# Design review: a minibinder for Lotharella ribosomal protein L2

The target is 60S ribosomal protein L2 from Lotharella, possibly a single domain of it.

Target sequence: MRYFKKRIKISINVIGGTITPSSILAPKIGPLGLSTKKIGEDIAKRTKKLWDNIKVTVYLIIHHKTMRIKIVPSAASLIRRELLKNKDTKYPKKNITYKQLVKISKSLIPRSYSRDFEGTIKQVLGTCASMKVSIDCIKAKYYLKKVMQIDRINAKKDRKKNKKYLNR

Starting binder: DKKLEKFKEAIRKLAEAVEKNDPDADEVAKEIVKMAGGSDEDLDLIGEAVREVKHDMSEEIVSDVIIRILIEFVRNN

Computed backbone of the complex, before any changes:
């Protein structure tokens, strides 16, 4: 009797461009008969170009002895990468432009719960607030306050439309 | 730059609408985005225009102005 093995997804937090130690990999992939040295080197190679010295999550997707590496950058990882681009400025220690905020938000839309810009930008602004990162030298909490205010106005408009439909 | 000055004037108009709680503030934000045409270069010009005029505004007004422009920018691009 044969059983179909499920696809196995293993989540690892890594520092991009560095070799993940076998001591971290061995407990997770050693029982699967995979080389921890080769996989550690592959992770470092795959994360070097865009994520050098930035914490990112990678998924090891294992199916029938094949393995794929998928890089899943968080909002925080994206913000840190943009902050590194801005390192030569003397002004606020942690600041991004609103253009950078838009780029981060657009890259996250496919993975956001809402799958739209307004919901995604709320998530990114929340992460900025947690990290104490300003946007154009204004604290992220002020942007969040205004996004939430705008959402309440839009929800009221939708309720008025729905009440009109339901009353007739 | 003439385009920068047009953005500065439009941003002052939006800030005034926001300050007065004008229900047409979103329409002013739409006009700014129409002037921009959806390019990343025009986003940079909008940012520069905000930085030059923000001295006349509170942080609450500036943040409101910026977020309205961003929402309309993504909706139209």
């Amino acid at each position: 009797m044969r059983y179909f093995k499920k696809r196995i997804k293993i989540s690892i937090n890594v520092i991009g461009g560095t070799i993940t130690p076998s001591s971290i990999l061995a407990p997770k992939i050693g029982p699967l008969g995979l080389s921890t040295k080769k996989i550690g080197e592959d992770i470092a190679k795959r994360t070097k170009k865009l994520w050098d010295n930035i914490k990112v999550t990678v998924y090891l997707i294992i199916h029938h002895k094949t393995m794929r590496i998928k890089i899943v950058p968080s909002a925080a990882s994206l913000i840190r990468r943009e902050l590194l681009k801005n390192k030569d400025t003397k002004y606020p220690k942690k600041n991004i432009t609103y253009k950078q905020l838009v780029k981060i938000s657009k890259s996250l839309i496919p993975r956001s719960y809402s799958r739209d810009f307004e919901g995604t930008i709320k998530q990114v602004l929340g992460t900025c607030a947690s990290m104490k990162v300003s946007i154009d030298c204004i604290k992220a909490k002020y942007y969040l306050k205004k996004v939430m205010q705008i959402d309440r106005i839009n929800a009221k408009k939708d309720r008025k439309k729905n009440k009109k439909y339901l009353n007739r | 730059d003439k385009k920068l000055e047009k953005f500065k004037e439009a941003i002052r108009k939006l800030a005034e609408a926001v300050e007065k709680n004008d229900p047409d503030a979103d329409e002013v934000a739409k006009e700014i985005v129409k002037m921009a045409g959806g390019s990343d270069e025009d986003l940079d010009l909008i940012g520069e225009a905000v930085r030059e005029v923000k001295h006349d505004m509170s942080e609450e007004i500036v943040s409101d102005v910026i977020i309205r422009i961003l929402i309309e920018f993504v909706r139209n691009n």

Every structure and binding outcome here comes from computation, not experiment.

## Round 1: V50F and S63E

V50F in binder helix 3 and S63E in helix 4 are together predicted to be damaging. Neither the starting design nor this variant docks convincingly, so contacts cannot explain the difference. The starting design remains the template.

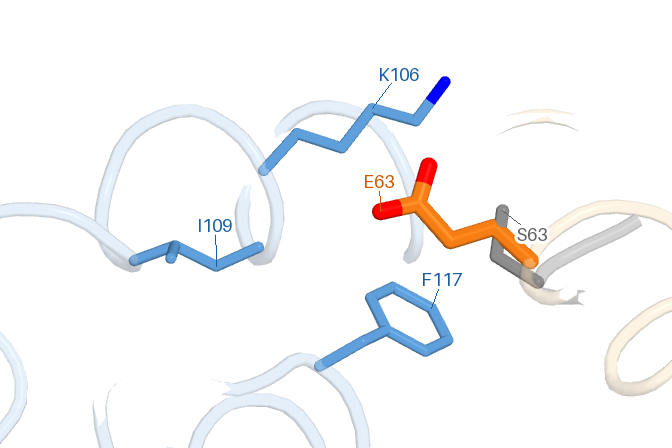
S63E near target K106, I109 and F117, with the old binder laid onto the new pose (old side chain gray, new orange, target residues blue). Dashes in these pictures mark polar contacts in a single prediction; the text follows the consensus of the predictions, so the two can differ.

## Round 2: R68L

With R68L in helix 4, predicted binding is weaker. A positive charge gives way to a hydrophobic side chain, but the placement stays too uncertain to show why that matters. The template is unchanged.

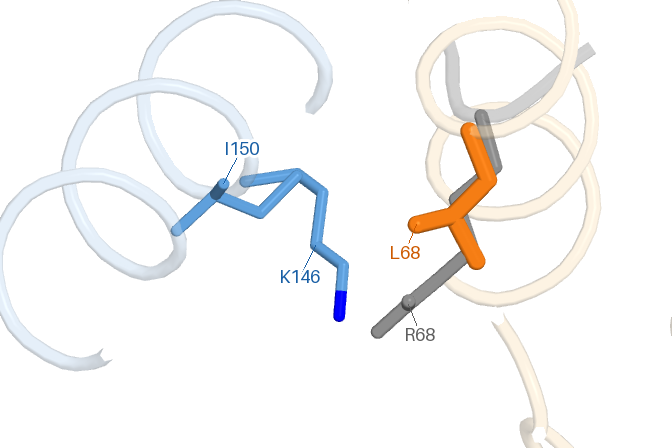
R68L with target K146 and I150.

## Round 3: L70S

L70S in helix 4 makes predicted binding much stronger. The binder now settles into a defined pose, with S70 just grazing target Y98, L101 and I121. Serine contributes little contact itself, so the likely benefit is that a smaller side chain lets the helix seat against this hydrophobic patch. This variant becomes the template.

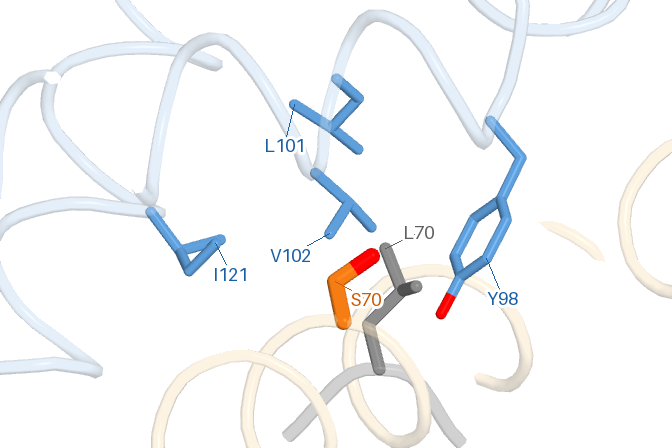
L70S with target Y98, L101, V102 and I121.

## Round 4: R75G

R75G, near the end of helix 4, is predicted to be highly damaging. In the template, R75 lies against target F117; with glycine, the docking becomes unreliable. Glycine removes that packing surface and may also loosen the helix. R75 stays.

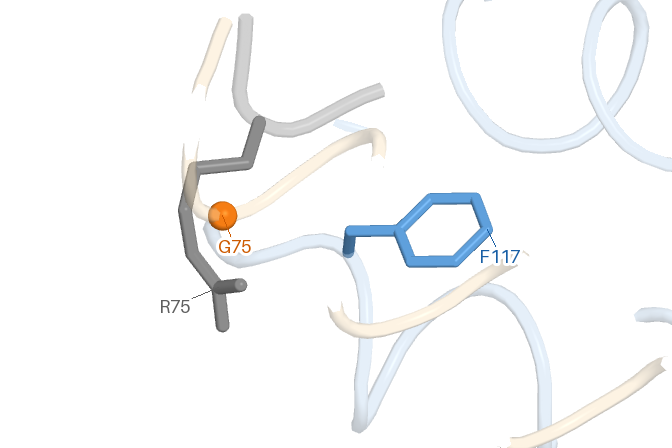
R75G with target F117.

## Round 5: R68M

Predicted binding is much weaker with R68M. Neither arginine nor methionine touches the target consistently, so the contacts offer no explanation. Both hydrophobic replacements have fared poorly here, hinting at an indirect role for the charge, and R68 is retained.

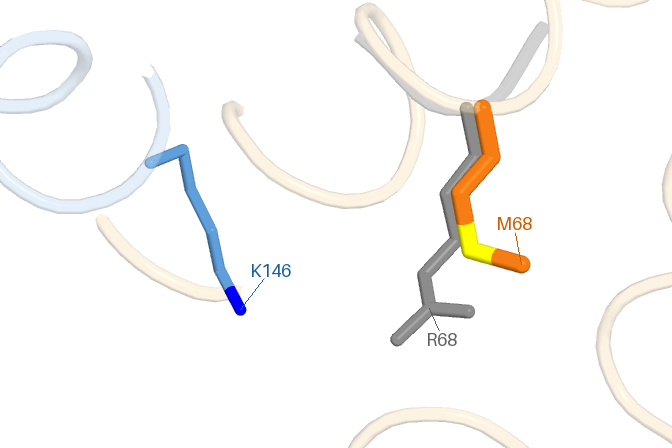
R68M with target K146.

## Round 6: I71K

I71K in helix 4 is predicted to be severely damaging. I71 packs against target E118 and I121, whereas the lysine variant has no dependable pose. Lysine could in principle pair with E118, but hydrophobic cover for I121 appears to matter more. The template keeps I71.

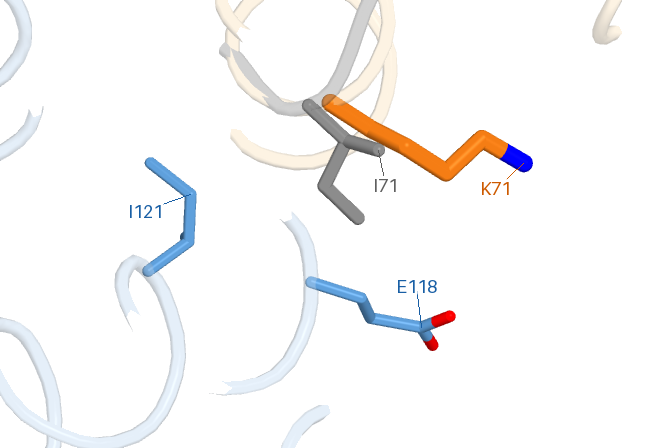
I71K with target E118 and I121, the variant laid onto the template's pose.

## Round 7: G47Q and V74I

Combining G47Q in helix 3 with V74I in helix 4 gives far weaker predicted binding. In the template, G47 brushes target Y98 and D136, while V74 nestles against I109, F117 and I121. Both mutations add bulk, and the pose becomes uncertain. Either could be responsible; neither is kept.

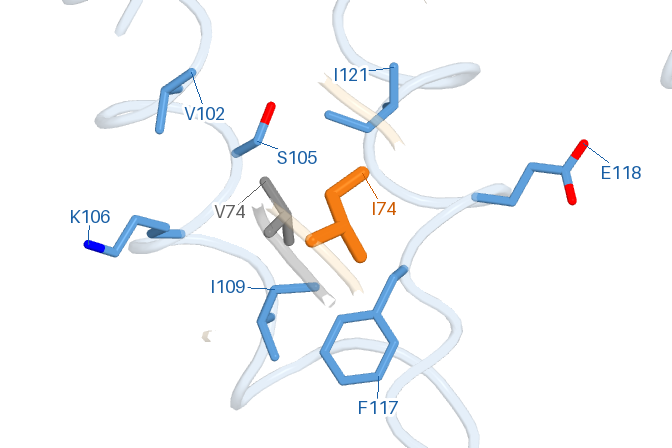
V74I with target I109, F117, I121 and their neighbors, the variant laid onto the template's pose.

## Round 8: E60K

The charge reversal E60K in helix 4 is predicted to be very damaging. E60 forms a salt bridge with target K145, and the variant no longer docks reliably. Replacing attraction with repulsion between lysines is a plausible cause. E60 is preserved.

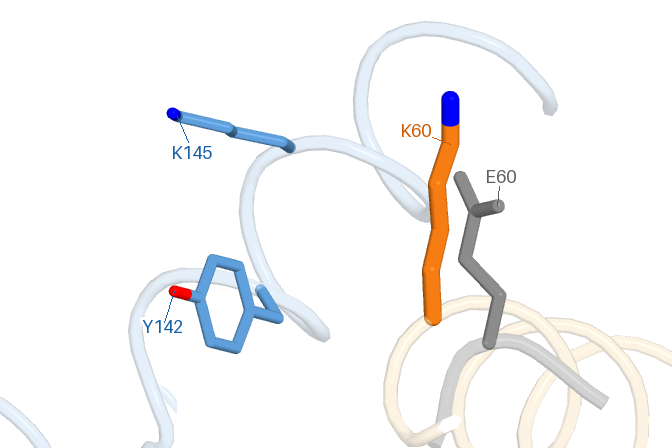
E60K with target Y142 and K145.

## Round 9: G47S

G47S leaves predicted binding far weaker. Glycine's light contact with target Y98 and D136 gives way to an unsettled pose. Since even serine has this effect, helix 3 may pass too close to the target to accommodate a side chain. Glycine stays.

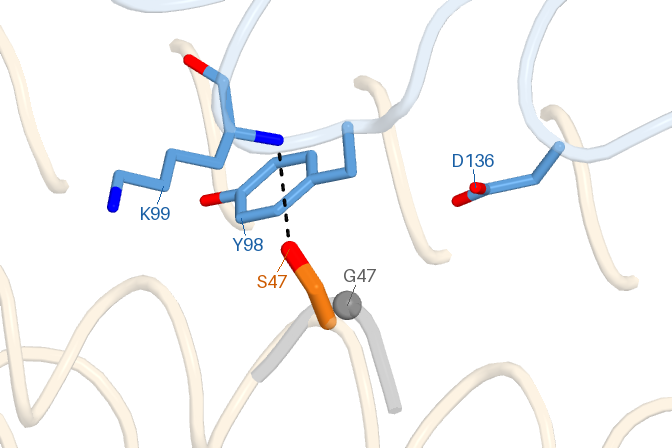
G47S with target Y98, K99 and D136.

## Round 10: I66A

For I66A in helix 4, the prediction is much weaker binding. I66 only skims target Y98, L101, I135 and I138, yet the alanine variant lacks a clear placement. Isoleucine's shape may fill space between these hydrophobic residues or support the binder's own helices. The template stands.

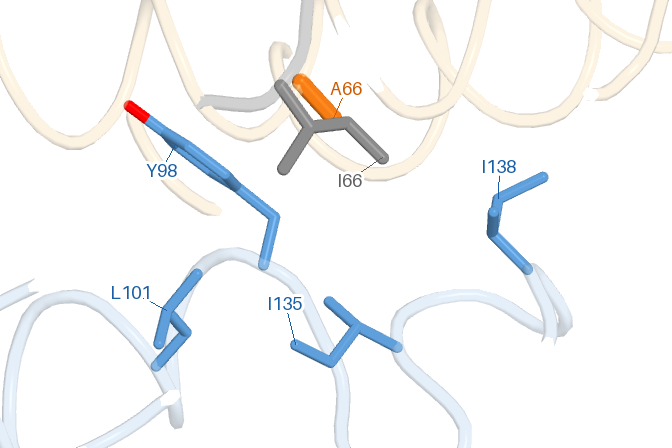
I66A with target Y98, L101, I135 and I138, the variant laid onto the template's pose.

## Round 11: I66Y and V74I

The pair I66Y and V74I is predicted to be highly damaging. Y66 reaches further than isoleucine, packing against target Y98, D136 and Y143 and hydrogen bonding to D136, while binder I71 picks up target I150. However, I74 holds only F117, where valine also met I109 and I121. The new contacts may come at the cost of the fit along helix 4, though the two effects cannot be separated. Both mutations are dropped.

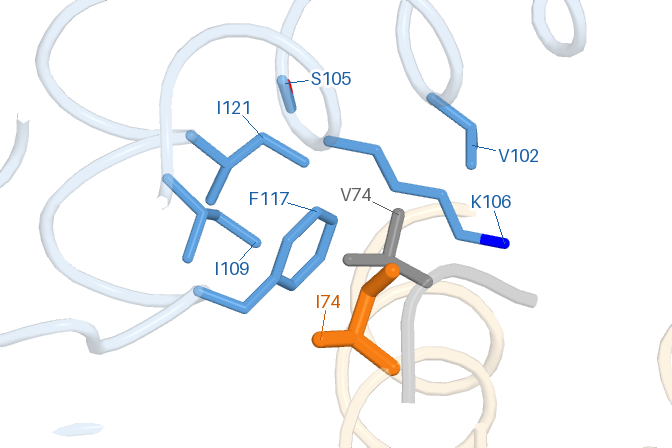
V74I with target I109, F117, I121 and their neighbors.

## Round 12: I66F

I66F also produces much weaker predicted binding. Isoleucine's light contacts with target Y98, L101, I135 and I138 give way to an uncertain pose. With smaller and larger replacements both faring badly, shape seems to count for more than hydrophobicity alone. I66 remains.

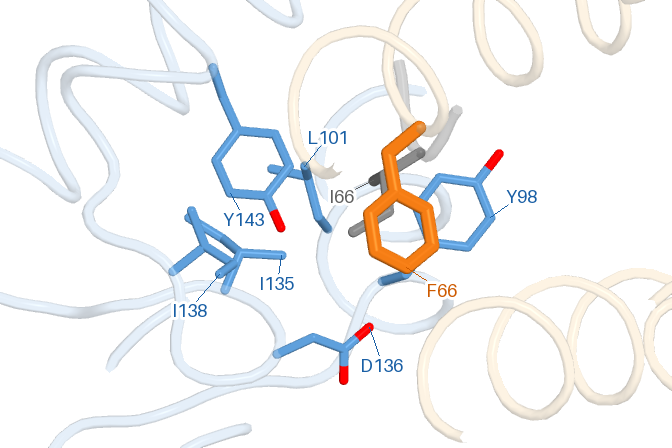
I66F with target Y98, L101, I135, D136, I138 and Y143.

## Round 13: D40W

D40W in helix 3 is predicted to be damaging. D40 packs against target K99 and forms a salt bridge with K103; tryptophan covers K99, V102 and K103 but cannot pair with their lysine charges. Elsewhere, binder E59 gains target I138 and Y142, and S70 gains F117, while I71 and V74 both leave I121 and V74 also leaves I109. The lost salt bridge and hydrophobic packing probably outweigh the gains, and D40 is kept.

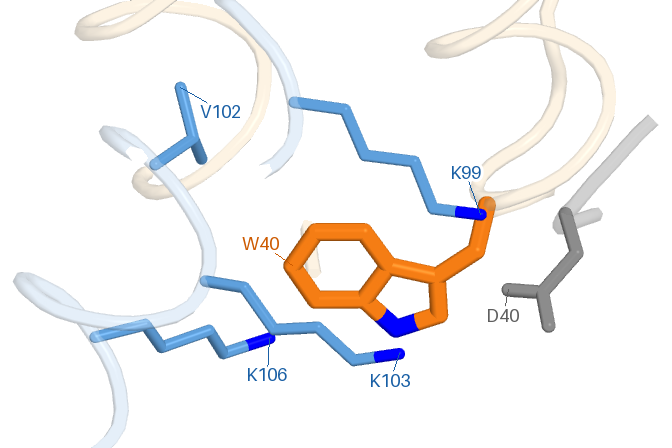
D40W with target K99, V102, K103 and K106, the old binder laid onto the new pose.

## Round 14: S63Q

S63Q is predicted to be tolerated, with essentially no change in binding. Serine rests on target Y143, whereas the longer glutamine meets I138 and Y142. Binder S70 gains a hydrogen bond to Y143, V62 loses I138, and I71 trades E118 and I121 for V147 and I150. These exchanges appear to balance, so the template retains serine.

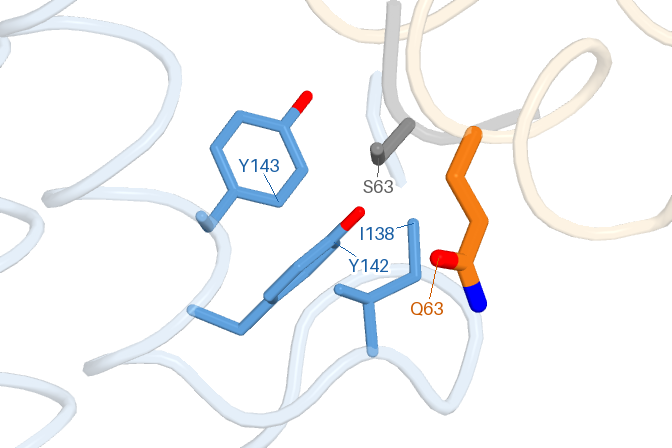
S63Q with target I138, Y142 and Y143.

## Round 15: G47Q and S63E

Predicted binding is far weaker when G47Q accompanies S63E. No reliable pose remains to replace the contacts of G47 with target Y98 and D136, or of S63 with Y143. Crowding at position 47 would fit round 9, but the added charge at 63 may also contribute. Neither mutation goes forward.

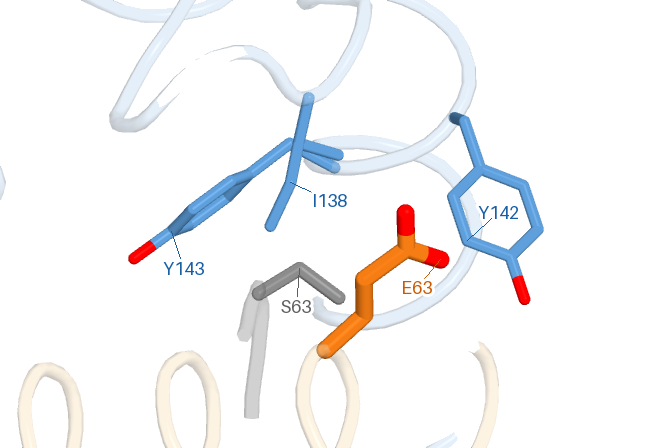
S63E with target I138, Y142 and Y143.

## Round 16: I66Y and N77Q

I66Y with N77Q, at the binder's C-terminus, is predicted to be severely damaging. Residue 77 merely grazes target K106 in either form. Y66 repeats its round 11 contacts, and binder S70 and I71 gain target F117 and I150, respectively. Meanwhile I46 loses Y98, I71 loses I121 and V74 loses I109. The recurring pattern suggests that tyrosine shifts the binder, although it is never tested alone. The template is unchanged.

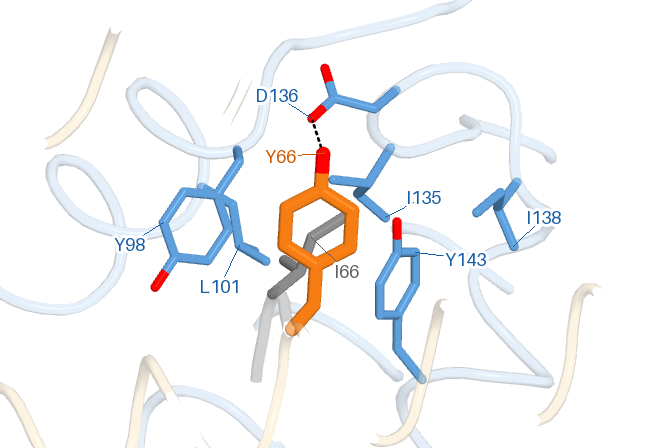
I66Y with target Y98, L101, I135, D136, I138 and Y143.

## Round 17: E27R and K54R

E27R in helix 2 and K54R in helix 3 are jointly predicted to be advantageous. Residue 27 has no lasting target contact before or after. K54 only brushes the target loop of D136, C137 and I138, whereas R54 hydrogen bonds to the D136 backbone and packs against I138. Binder I66 also gains packing with D136. Arginine's reach and extra hydrogen bond donors offer a plausible explanation, but an indirect contribution from E27R cannot be excluded. Both are carried forward.

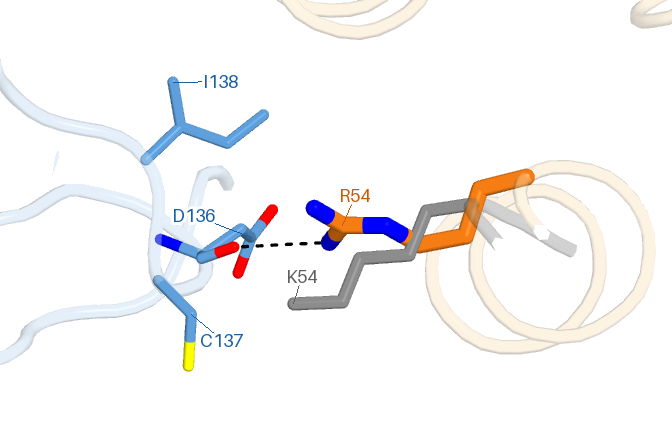
K54R with target D136, C137 and I138.

## The resulting design

The best design overall carries L70S, E27R and K54R. Its modelled interface is confident, and its predicted binding is much stronger than that of the starting design.

Final binder: DKKLEKFKEAIRKLAEAVEKNDPDADRVAKEIVKMAGGSDEDLDLIGEAVREVRHDMSEEIVSDVIIRISIEFVRNN

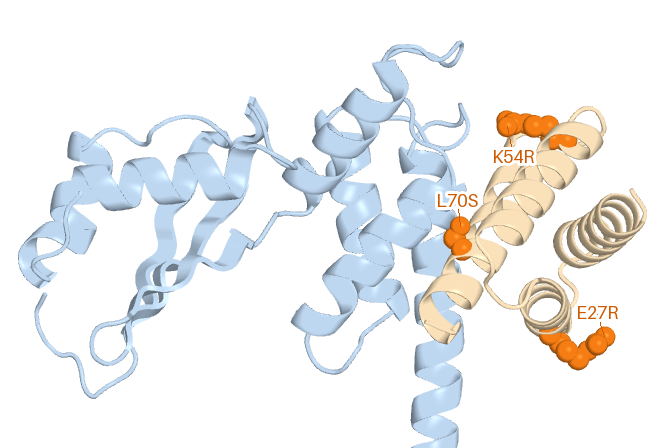
The whole final complex, with the target pale blue, the binder pale orange and side chains that differ from the start as orange spheres.

## What this target wants

The predictions favor close hydrophobic packing along binder helix 4. V74 meets target V102, S105, I109, F117 and I121, and I71 meets E118 and I121. F73 covers Y98 and V102, I67 lies against Y143 and V147, and V62 touches I138. From helix 3, L43 and I46 engage Y98. Of these binder positions, only 71 is tested by a single mutation.

Fit appears as important as contact area. The models prefer the small serine to leucine at binder position 70, glycine at 47 and isoleucine at 66, while 63 accepts neutral, polar serine or glutamine.

Around this core, the predictions favor complementary charges. In the final model, binder D40 pairs with target K99 and K103, D44 with K99, E60 and D64 with K146, and R75 with E118 while also packing against F117. R54 supplies a hydrogen bond to the D136 backbone.

The predictions argue against added bulk at binder position 47, alanine or aromatics at 66, lysine at 60 or 71, tryptophan at 40 and glycine at 75. They also disfavor hydrophobic replacements for R68, despite its lack of steady target contact.